# Nanobody variants against guanylate kinase

The target is guanylate kinase from Eubacteriales.

Target sequence: MSEARKGMLLVISGASGTGKGTVIKELMAHDDSLVFSVSATTRSPRPGEENGREYYFISEEEFARRVENDEFIEYAPVFAHHYGTLRSEVSRRLAQGQNVVLDINVQGAEQVIAREKDCVSIFILPPSMSELHRRLEGRGTESPEQIAMRQKIAVREIALKNHYRYNVINDDVAACAARIAGIIEAERYNTARYTVEIPE

Starting nanobody, numbered sequentially rather than by an antibody scheme: QVQLVESGGGLVQAGGSLRLSCVVSGSITSPGTMGWYRQAPGKQRELVAAINYLGLTKYVDSVKGRFTISKDNAKKTVYLQMNSLKPEDTADYFCNLIAGPPRAARVWGQGTQVTVSS

Predicted starting complex, target first:
Amino acid sequence: MSEARKGMLLVISGASGTGKGTVIKELMAHDDSLVFSVSATTRSPRPGEENGREYYFISEEEFARRVENDEFIEYAPVFAHHYGTLRSEVSRRLAQGQNVVLDINVQGAEQVIAREKDCVSIFILPPSMSELHRRLEGRGTESPEQIAMRQKIAVREIALKNHYRYNVINDDVAACAARIAGIIEAERYNTARYTVEIPE
Amino acid sequence: QVQLVESGGGLVQAGGSLRLSCVVSGSITSPGTMGWYRQAPGKQRELVAAINYLGLTKYVDSVKGRFTISKDNAKKTVYLQMNSLKPEDTADYFCNLIAGPPRAARVWGQGTQVTVSS
């Protein structure tokens, strides 16, 4: 029996305040097959950052040239700079059988879902809107007006949940990560990426 | 094509206020981030404030609490309210747009001079 398995492109998103970063950290702590894509950015490296490690640091002109050549799976402006996921970076890792995690905002995730039909897309939800509000309040130094704006944005982001192949509630970080791990395990057998030849 | 036209600069005494305006004209193909940058003579252009299409804002520490960026989508205008002005705020102020898909575009205005006298 011969088996071949391509890596999967995982899009994990969620509204602000859903604990996405914590869930992804937990998930990756228990699965060495998962890797992050190294994004390109137009910002300058901070002290201690290395090109090709935290980011590929490129000029605005180079970023624009790569957009024109369709070299990004997704990209977005983030305040003063552009950030994007290079198609070549993802393709290389998938060809090596690695499972590439895109930890991106809803704006980037919508681009990937529209363009990469074989991606495994997961949206992390809060257990309730009141719990989301409570989590946003607990972030610290923001004014009531800023918290209200973030909740309004989060409601808009949650309205897109059905664009994703999977929704997962984060009521407990370890349980949420375990549910995502189960989705990943099932997707390892998806025939888009899994080829089996039965011997005669 | 997108054009940005700034106005509202001028001469003001320290402690005073100014409101800068940036009118966006032309075809806007995607939501983006609008911002204000400044450049003093002999210095590099620096970000002052930014506002994204969702209304989230960011400020450089030196202006926090004194400057407020806002927008009026109906008028296609971004504002920078500058209060408690200091001589070190003297600079050319430039409006900027960073656009997302389908283009990675950064568009600059022509700038408006702010001079704060001591």
């Amino acid at each position: 029996m011969s088996e071949a398995r391509k890596g999967m492109l995982l899009v994990i998103s969620g509204a602000s305040g859903t604990g996405k970063g914590t869930v992804i950290k937990e998930l990756m702590a228990h699965d060495d097959s998962l890797v992050f894509s190294v994004s390109a950015t137009t910002r300058s490296p901070r002290p201690g950052e290395e090109n090709g490690r935290e980011y590929y640091f490129i000029s605005e002109e180079e970023f624009a040239r790569r957009v024109e050549n369709d070299e990004f799976i997704e990209y977005a402006p983030v305040f003063a700079h552009h950030y994007g996921t290079l198609r070549s970076e993802v393709s290389r890792r998938l060809a090596q059988g690695q499972n590439v995690v895109l930890d991106i905002n809803v704006q980037g995730a919508e681009q990937v879902i529209a363009r990469e039909k074989d991606c495994v897309s997961i949206f992390i939800l809060p257990p309730s809107m009141s719990e989301l509000h409570r989590r946003l309040e607990g972030r610290g130094t923001e004014s009531p007006e800023q918290i209200a704006m973030r909740q309004k944005i989060a409601v808009r982001e949650i309205a897109l949940k059905n664009h994703y192949r999977y929704n997962v509630i984060n009521d407990d970080v370890a349980a949420c990560a375990a549910r995502i791990a189960g989705i990943i395990e099932a997707e390892r057998y998806n025939t888009a990426r899994y080829t089996v030849e039965i011997p005669e | 094509q997108v054009q940005l036209v700034e106005s509202g600069g001028g001469l003001v005494q320290a402690g005073g206020s100014l409101r800068l305006s940036c009118v966006v004209s032309g075809s806007i193909t995607s939501p983006g981030t609008m911002g204000w940058y400044r450049q003093a003579p002999g210095k590099q252009r620096e970000l002052v404030a930014a506002i994204n299409y969702l209304g989230l804002t960011k400020y450089v520490d030196s202006v926090k609490g004194r400057f407020t960026i806002s927008k009026d989508n109906a008028k296609k205008t971004v504002y920078l309210q500058m209060n408690s002005l200091k001589p070190e705020d003297t600079a050319d102020y430039f409006c900027n747009l960073i656009a997302g898909p389908p283009r990675a575009a950064r568009v600059w205005g022509q700038g408006t001079q702010v001079t704060v006298s001591s």

All structures and binding changes are computed, not measured, and reflect how a structure prediction model rates each variant's interface.

## R103S

R103S, in CDR3, improves predicted binding and becomes the working design. Arg103 hydrogen bonds to the target's Tyr75 through its backbone, and serine keeps that bond, while the neighbouring binder residue Ala104 loses contact with target His82. A backbone bond has no need of a long, charged side chain, though the contacts do not explain the gain.

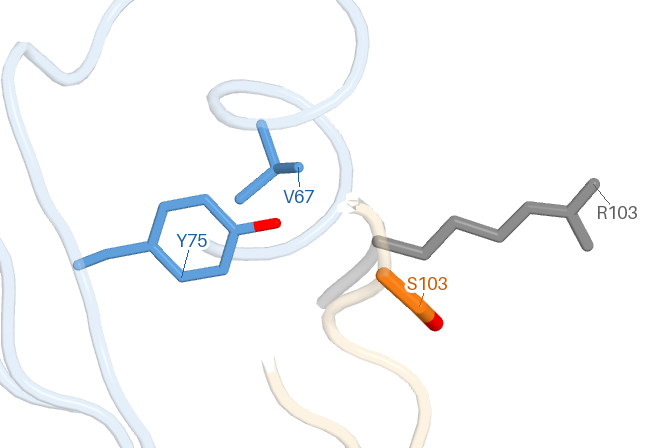
R103S beside target Val67 and Tyr75, with the old side chain in gray, the new one in orange and target residues in blue. Here and below, any dashes link polar atoms that lie close in one sampled model; only those that persist from model to model count as bonds in the text.

## L56W

The CDR2 replacement L56W underperforms the working design in silico, so leucine stays. Leu56 rests against the target's Arg150 and Ile153. Tryptophan keeps Ile153 but exchanges Arg150 for Phe79, and its broad, rigid ring may fit this surface less well than a compact aliphatic group.

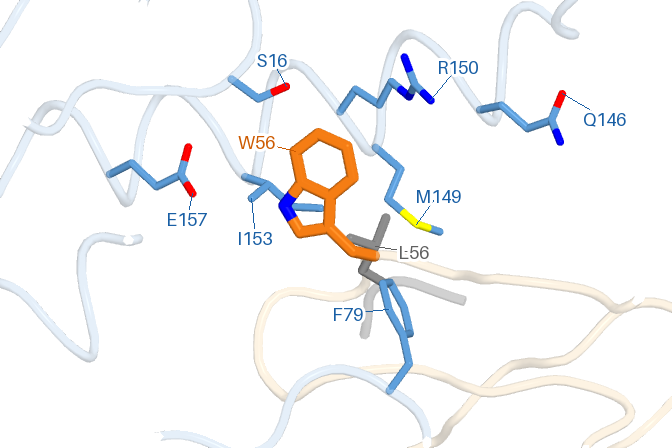
L56W among target residues including Phe79, Arg150 and Ile153.

## L54Q

L54Q, also in CDR2, is predicted to be beneficial and joins R103S in the working design. Leucine touches only the target's Ile153. Glutamine preserves that contact and adds a hydrogen bond to Glu157, one helical turn away. Its methylene groups and amide tip plausibly suit a spot where nonpolar surface borders a charged residue.

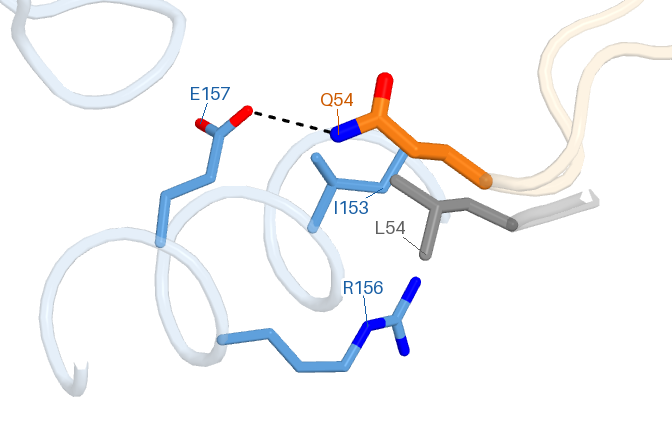
L54Q with target Ile153, Arg156 and Glu157.

## K58E

Reversing a CDR2 charge with K58E leaves predicted binding essentially unchanged, and lysine is retained. Both side chains lie against the target's Phe79, which suggests that this contact depends more on their hydrocarbon stems than on their charge.

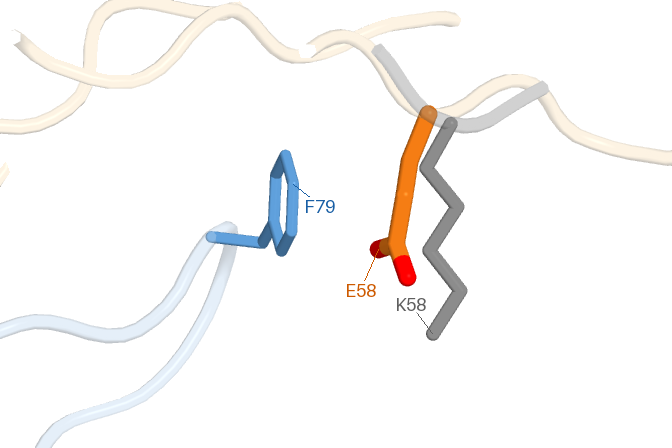
K58E next to target Phe79.

## P31F

In CDR1, P31F is predicted to be neutral and is not adopted. Pro31 only grazes the target's Pro77 and Gln107, and phenylalanine finds no consistent partner. The added hydrophobic surface apparently has nothing to bury itself against here.

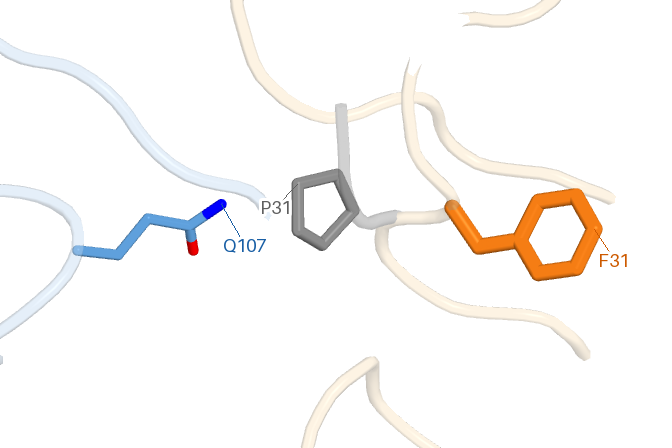
P31F shown with target Gln107.

## L56K

Predicted binding is reduced by L56K in CDR2, and the working design keeps Leu56. Lysine gives up the leucine's contacts with target Arg150 and Ile153 and lies against Phe79 instead. A positive charge near Arg150 may be unfavorable, but uncharged tryptophan also loses that contact, so disrupted leucine packing is the simpler inference for both.

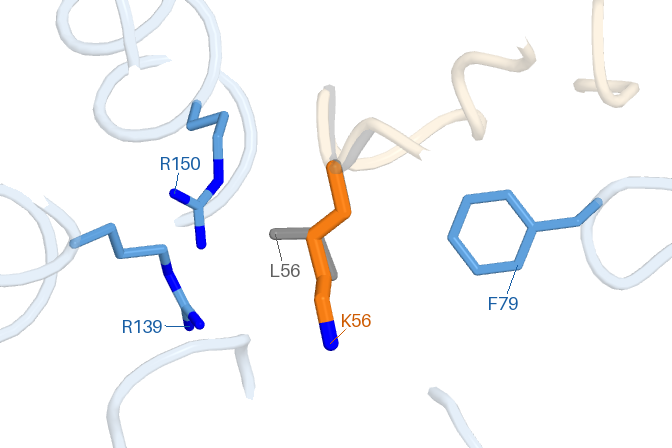
L56K with target Phe79, Arg139 and Arg150, with the old binder superimposed on the new pose.

## G32R/S103T

Pairing G32R in CDR1 with S103T in CDR3 makes no appreciable difference in silico, and neither is carried forward. Arginine, like glycine, only brushes the target's Pro77. Threonine maintains the backbone hydrogen bond to target Tyr75, as arginine and serine do at that position. Elsewhere, binder Ala104 gains contact with target Phe63 while binder Pro101 parts from target Gln111, changes that may offset each other.

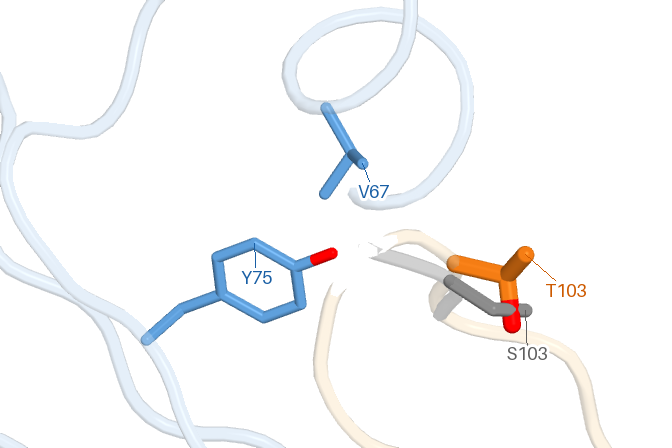
S103T with target Val67 and Tyr75.

## Y53W

Y53W in CDR2 is expected neither to help nor to hurt, so Tyr53 remains. Tyrosine sits against the target's Gln107, whereas the larger tryptophan makes only glancing contact. The hydrogen bond from binder Gln54 to target Glu157 also disappears without an evident penalty, a reason not to credit that bond alone for the benefit of L54Q.

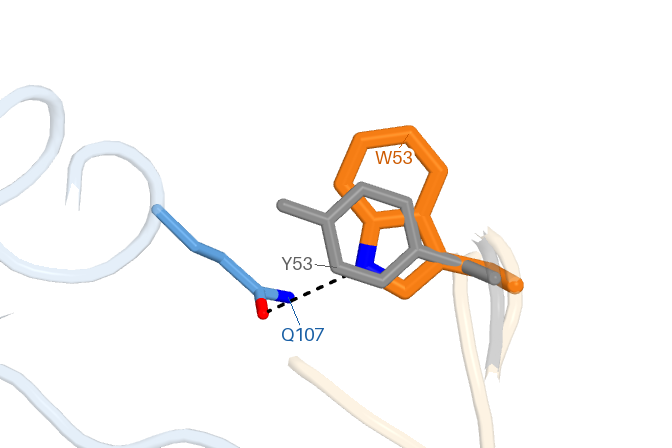
Y53W beside target Gln107.

## T57N/P102V

Together, T57N in CDR2 and P102V in CDR3 sharply reduce predicted binding, and both are dropped. Valine lacks the backbone hydrogen bond that Pro102 makes to target Tyr75, and binder Ser103 loses its bond to the same residue. Binder Pro101 also separates from target Gln111, and binder Gln54 no longer bonds to target Glu157.

Several new contacts fail to compensate. The binder's Asn57 backbone, Thr33 and Tyr53 form hydrogen bonds to the target's Gln146, Phe79 backbone and Gln107, respectively, and binder Leu56 reaches target Met149. Proline restricts backbone rotation and may hold CDR3 in shape for Tyr75, but this variant cannot separate the effects of the two replacements.

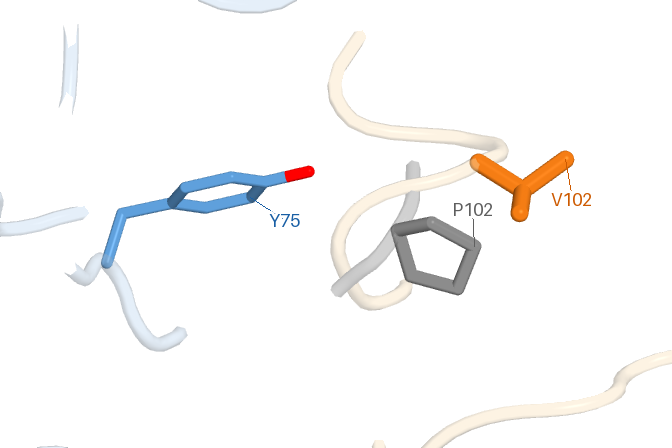
P102V with target Tyr75.

## A50L/P101I

The combination of A50L in CDR2 and P101I in CDR3 is predicted to be deleterious and is set aside. Ala50 scarcely reaches the target's Phe79, while leucine packs against both Phe79 and Ala80. Binder Thr33 and Asn52 also gain interactions with Phe79, and binder Leu56 meets target Met149.

In CDR3, isoleucine keeps the proline's contact with target Tyr75 but not Gln111, and binder Ser103 loses its backbone bond to Tyr75. The disturbance to this loop may outweigh the extra packing, although neither replacement is isolated.

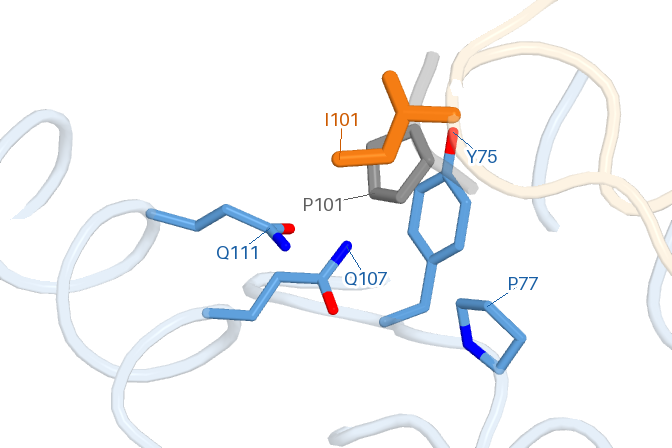
P101I with target Tyr75, Pro77, Gln107 and Gln111.

## P101R

On its own, P101R in CDR3 underperforms in silico, so proline is kept. Pro101 lies against the target's Tyr75 and Gln111, whereas arginine hydrogen bonds to Tyr75 and touches Val67. Binder Ile98 loses target Pro77 and His82, and binder Gln54 loses its bond to target Glu157. New contacts from the binder's Leu56, Thr57 and Pro102 to the target's Met149, Gln146 and Phe63, respectively, do not make up the difference. Such widespread changes suggest that Pro101 helps set how the whole nanobody sits.

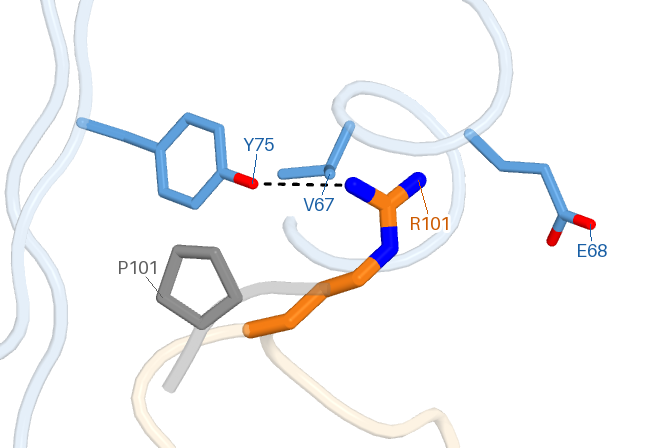
P101R with target Val67, Glu68 and Tyr75, with the old binder overlaid on the new pose.

## Q54Y

Q54Y in CDR2 is expected to hurt binding, and Gln54 stays. Tyrosine retains the contact with target Ile153 and adds Arg156, but makes no hydrogen bond to Glu157. The binder's Tyr53 and Pro101 also lose their packing against target Gln107 and Gln111, respectively. With both leucine and tyrosine behind glutamine, this position seems to prefer a flexible polar side chain to a more hydrophobic one.

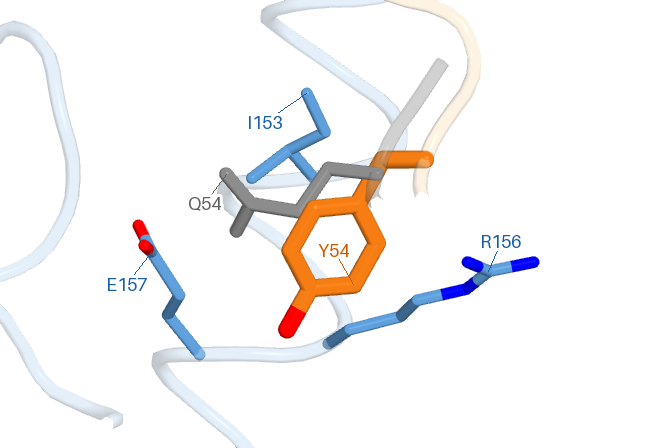
Q54Y alongside target Ile153, Arg156 and Glu157.

## I98D/P101Y

The double CDR3 replacement I98D/P101Y is predicted to be strongly deleterious and is discarded. In the working design, Ile98 covers the target's Pro77, Ala80 and His82, and binder Pro101 meets target Tyr75 and Gln111. The variant cannot be placed reliably on the target, so its contacts are unknown. Burying a carboxylate on a largely nonpolar patch is usually costly, and losing the proline could loosen the loop. Either or both may be responsible.

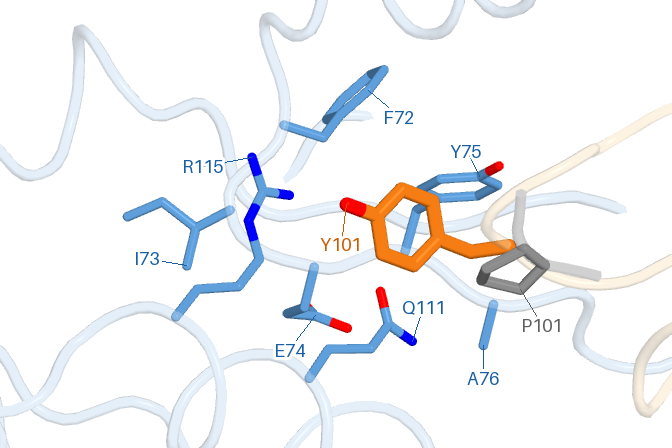
P101Y with target residues including Tyr75, Gln111 and Arg115, with the variant superimposed on the earlier design's pose.

## N52D/I98V

With N52D in CDR2 and I98V in CDR3, predicted binding is improved, and both enter the working design alongside R103S and L54Q. Aspartate, like asparagine, only skims the target's Phe79. Valine is one carbon smaller than isoleucine but still covers target Pro77, Ala80 and His82.

The new contacts appear elsewhere. Binder Thr33 hydrogen bonds to the backbone of target Phe79, binder Leu56 packs against that same residue, and binder Ala104 meets target Phe63. A smaller hydrophobic side chain at position 98 might let the nanobody settle closer, but the gain can be assigned only to the pair.

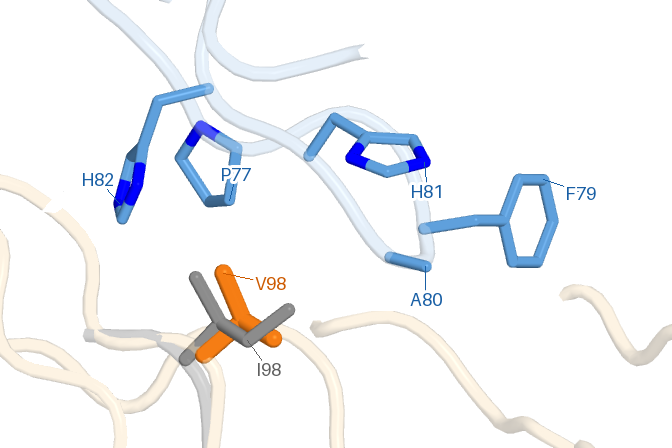
I98V with target Pro77, Phe79, Ala80, His81 and His82.

## K58E/A99G

A variant carrying K58E in CDR2 and A99G in CDR3 underperforms the updated working design in silico and is not kept. Glutamate still lies against target Phe79, and glycine preserves the alanine's backbone hydrogen bond to target His82, so the contacts offer no explanation. The earlier neutral result for K58E casts suspicion on glycine, which may make CDR3 too flexible.

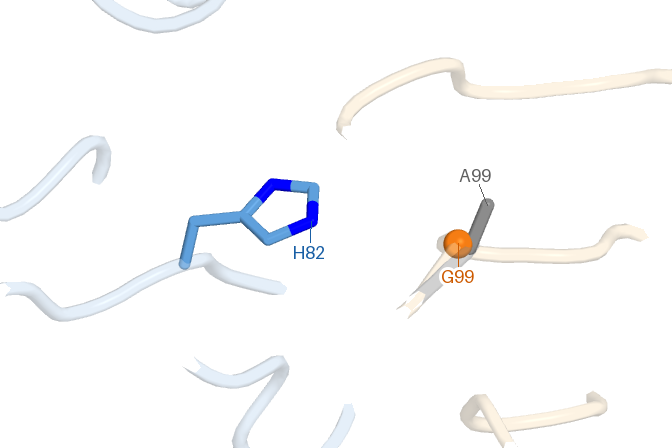
A99G beside target His82.

## A99G/R106K

Predicted binding is reduced when A99G is combined with R106K in CDR3, leaving the working design as it is. Lysine reproduces the arginine's packing and salt bridge with target Glu60, as well as its hydrogen bond to the backbone of target Ala80. Gly99 still bonds to target His82, and the only contact lost is between binder Ala104 and target Phe63. Glycine is common to this variant and the previous one, though a cost from R106K cannot be excluded.

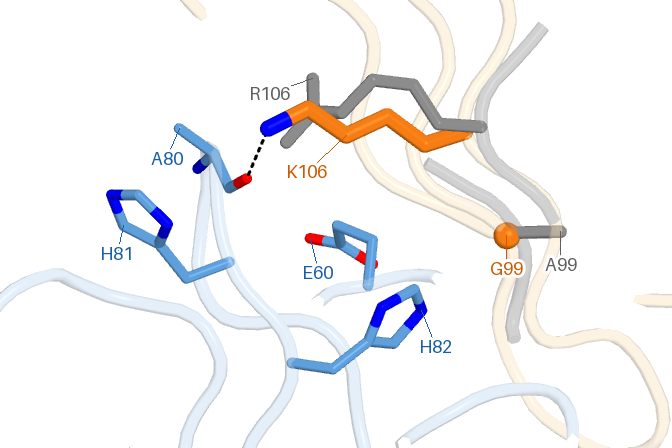
R106K and A99G with target Glu60, Ala80, His81 and His82.

## K58E on the N52D/I98V background

Made alone in the current working design, K58E is predicted to be neutral and is not adopted. This CDR2 position contacts target Phe79 with either charge. Because K58E/A99G underperforms on the same background, the comparison points to A99G as the source of that loss.

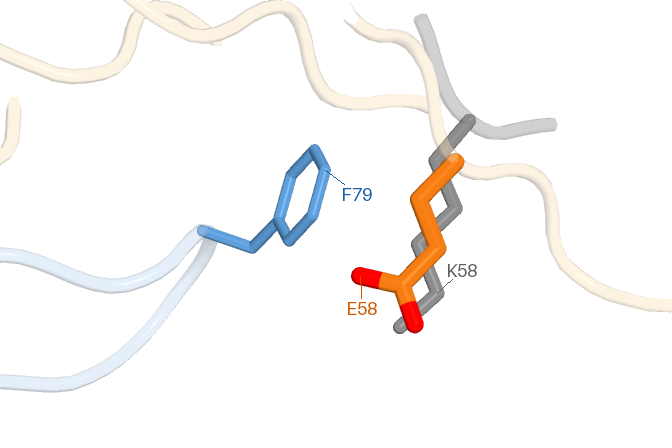
K58E shown with target Phe79.

## The resulting design: N52D/L54Q/I98V/R103S

The best design overall carries N52D/L54Q/I98V/R103S. It outperforms the starting nanobody by a wide margin in silico, and its interface is modelled with moderate confidence.

Final sequence: QVQLVESGGGLVQAGGSLRLSCVVSGSITSPGTMGWYRQAPGKQRELVAAIDYQGLTKYVDSVKGRFTISKDNAKKTVYLQMNSLKPEDTADYFCNLVAGPPSAARVWGQGTQVTVSS

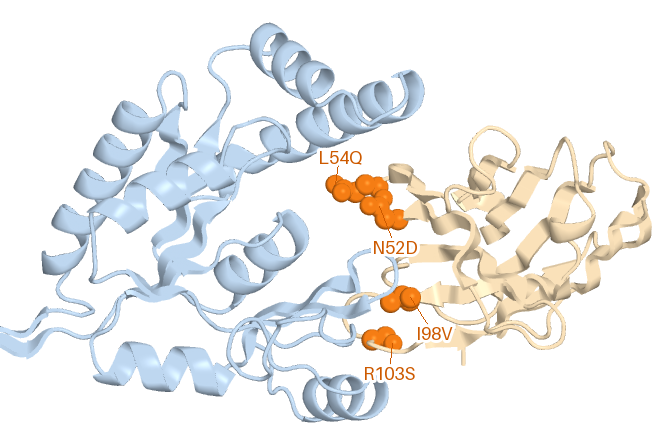
The whole final complex, with the target in pale blue, the binder in pale orange and side chains that differ from the start as orange spheres.

## What the predictions favor against this target

The predictions favor a compact, conformationally restrained CDR3 laid along the target from Tyr75 to His82. Binder position 98 suits a modest hydrophobic side chain over target Pro77, Ala80 and His82, with valine doing best in the company of binder Asp52. The binder's Ala99 bonds to His82 through its backbone, Pro101 packs against target Tyr75, and Pro102 and a small polar residue at 103 supply backbone bonds to that tyrosine. Binder Ala104 fits against the target helix at Phe63, Ala64 and Val67, while the positive charge of binder Arg106 pairs with target Glu60.

Around the target's Phe79 sit binder Thr33, Ala50, Leu56 and Lys58. Leucine, which also reaches target Arg150, is preferred at 56, while 58 tolerates either charge. Glutamine is favored at 54 against target Ile153, although its polar partner varies: in the final model it makes a backbone hydrogen bond to target Arg156 rather than bonding to Glu157.

The predictions argue against glycine at binder position 99, tryptophan or lysine at 56, tyrosine at 54 and replacing Pro101. Aspartate at 98 and valine at 102 are also suspect, though each appears only in a double replacement. Larger side chains at 31, 32 and 53 show no predicted benefit, and extra contacts elsewhere do not rescue variants that lose CDR3's backbone bonds to target Tyr75.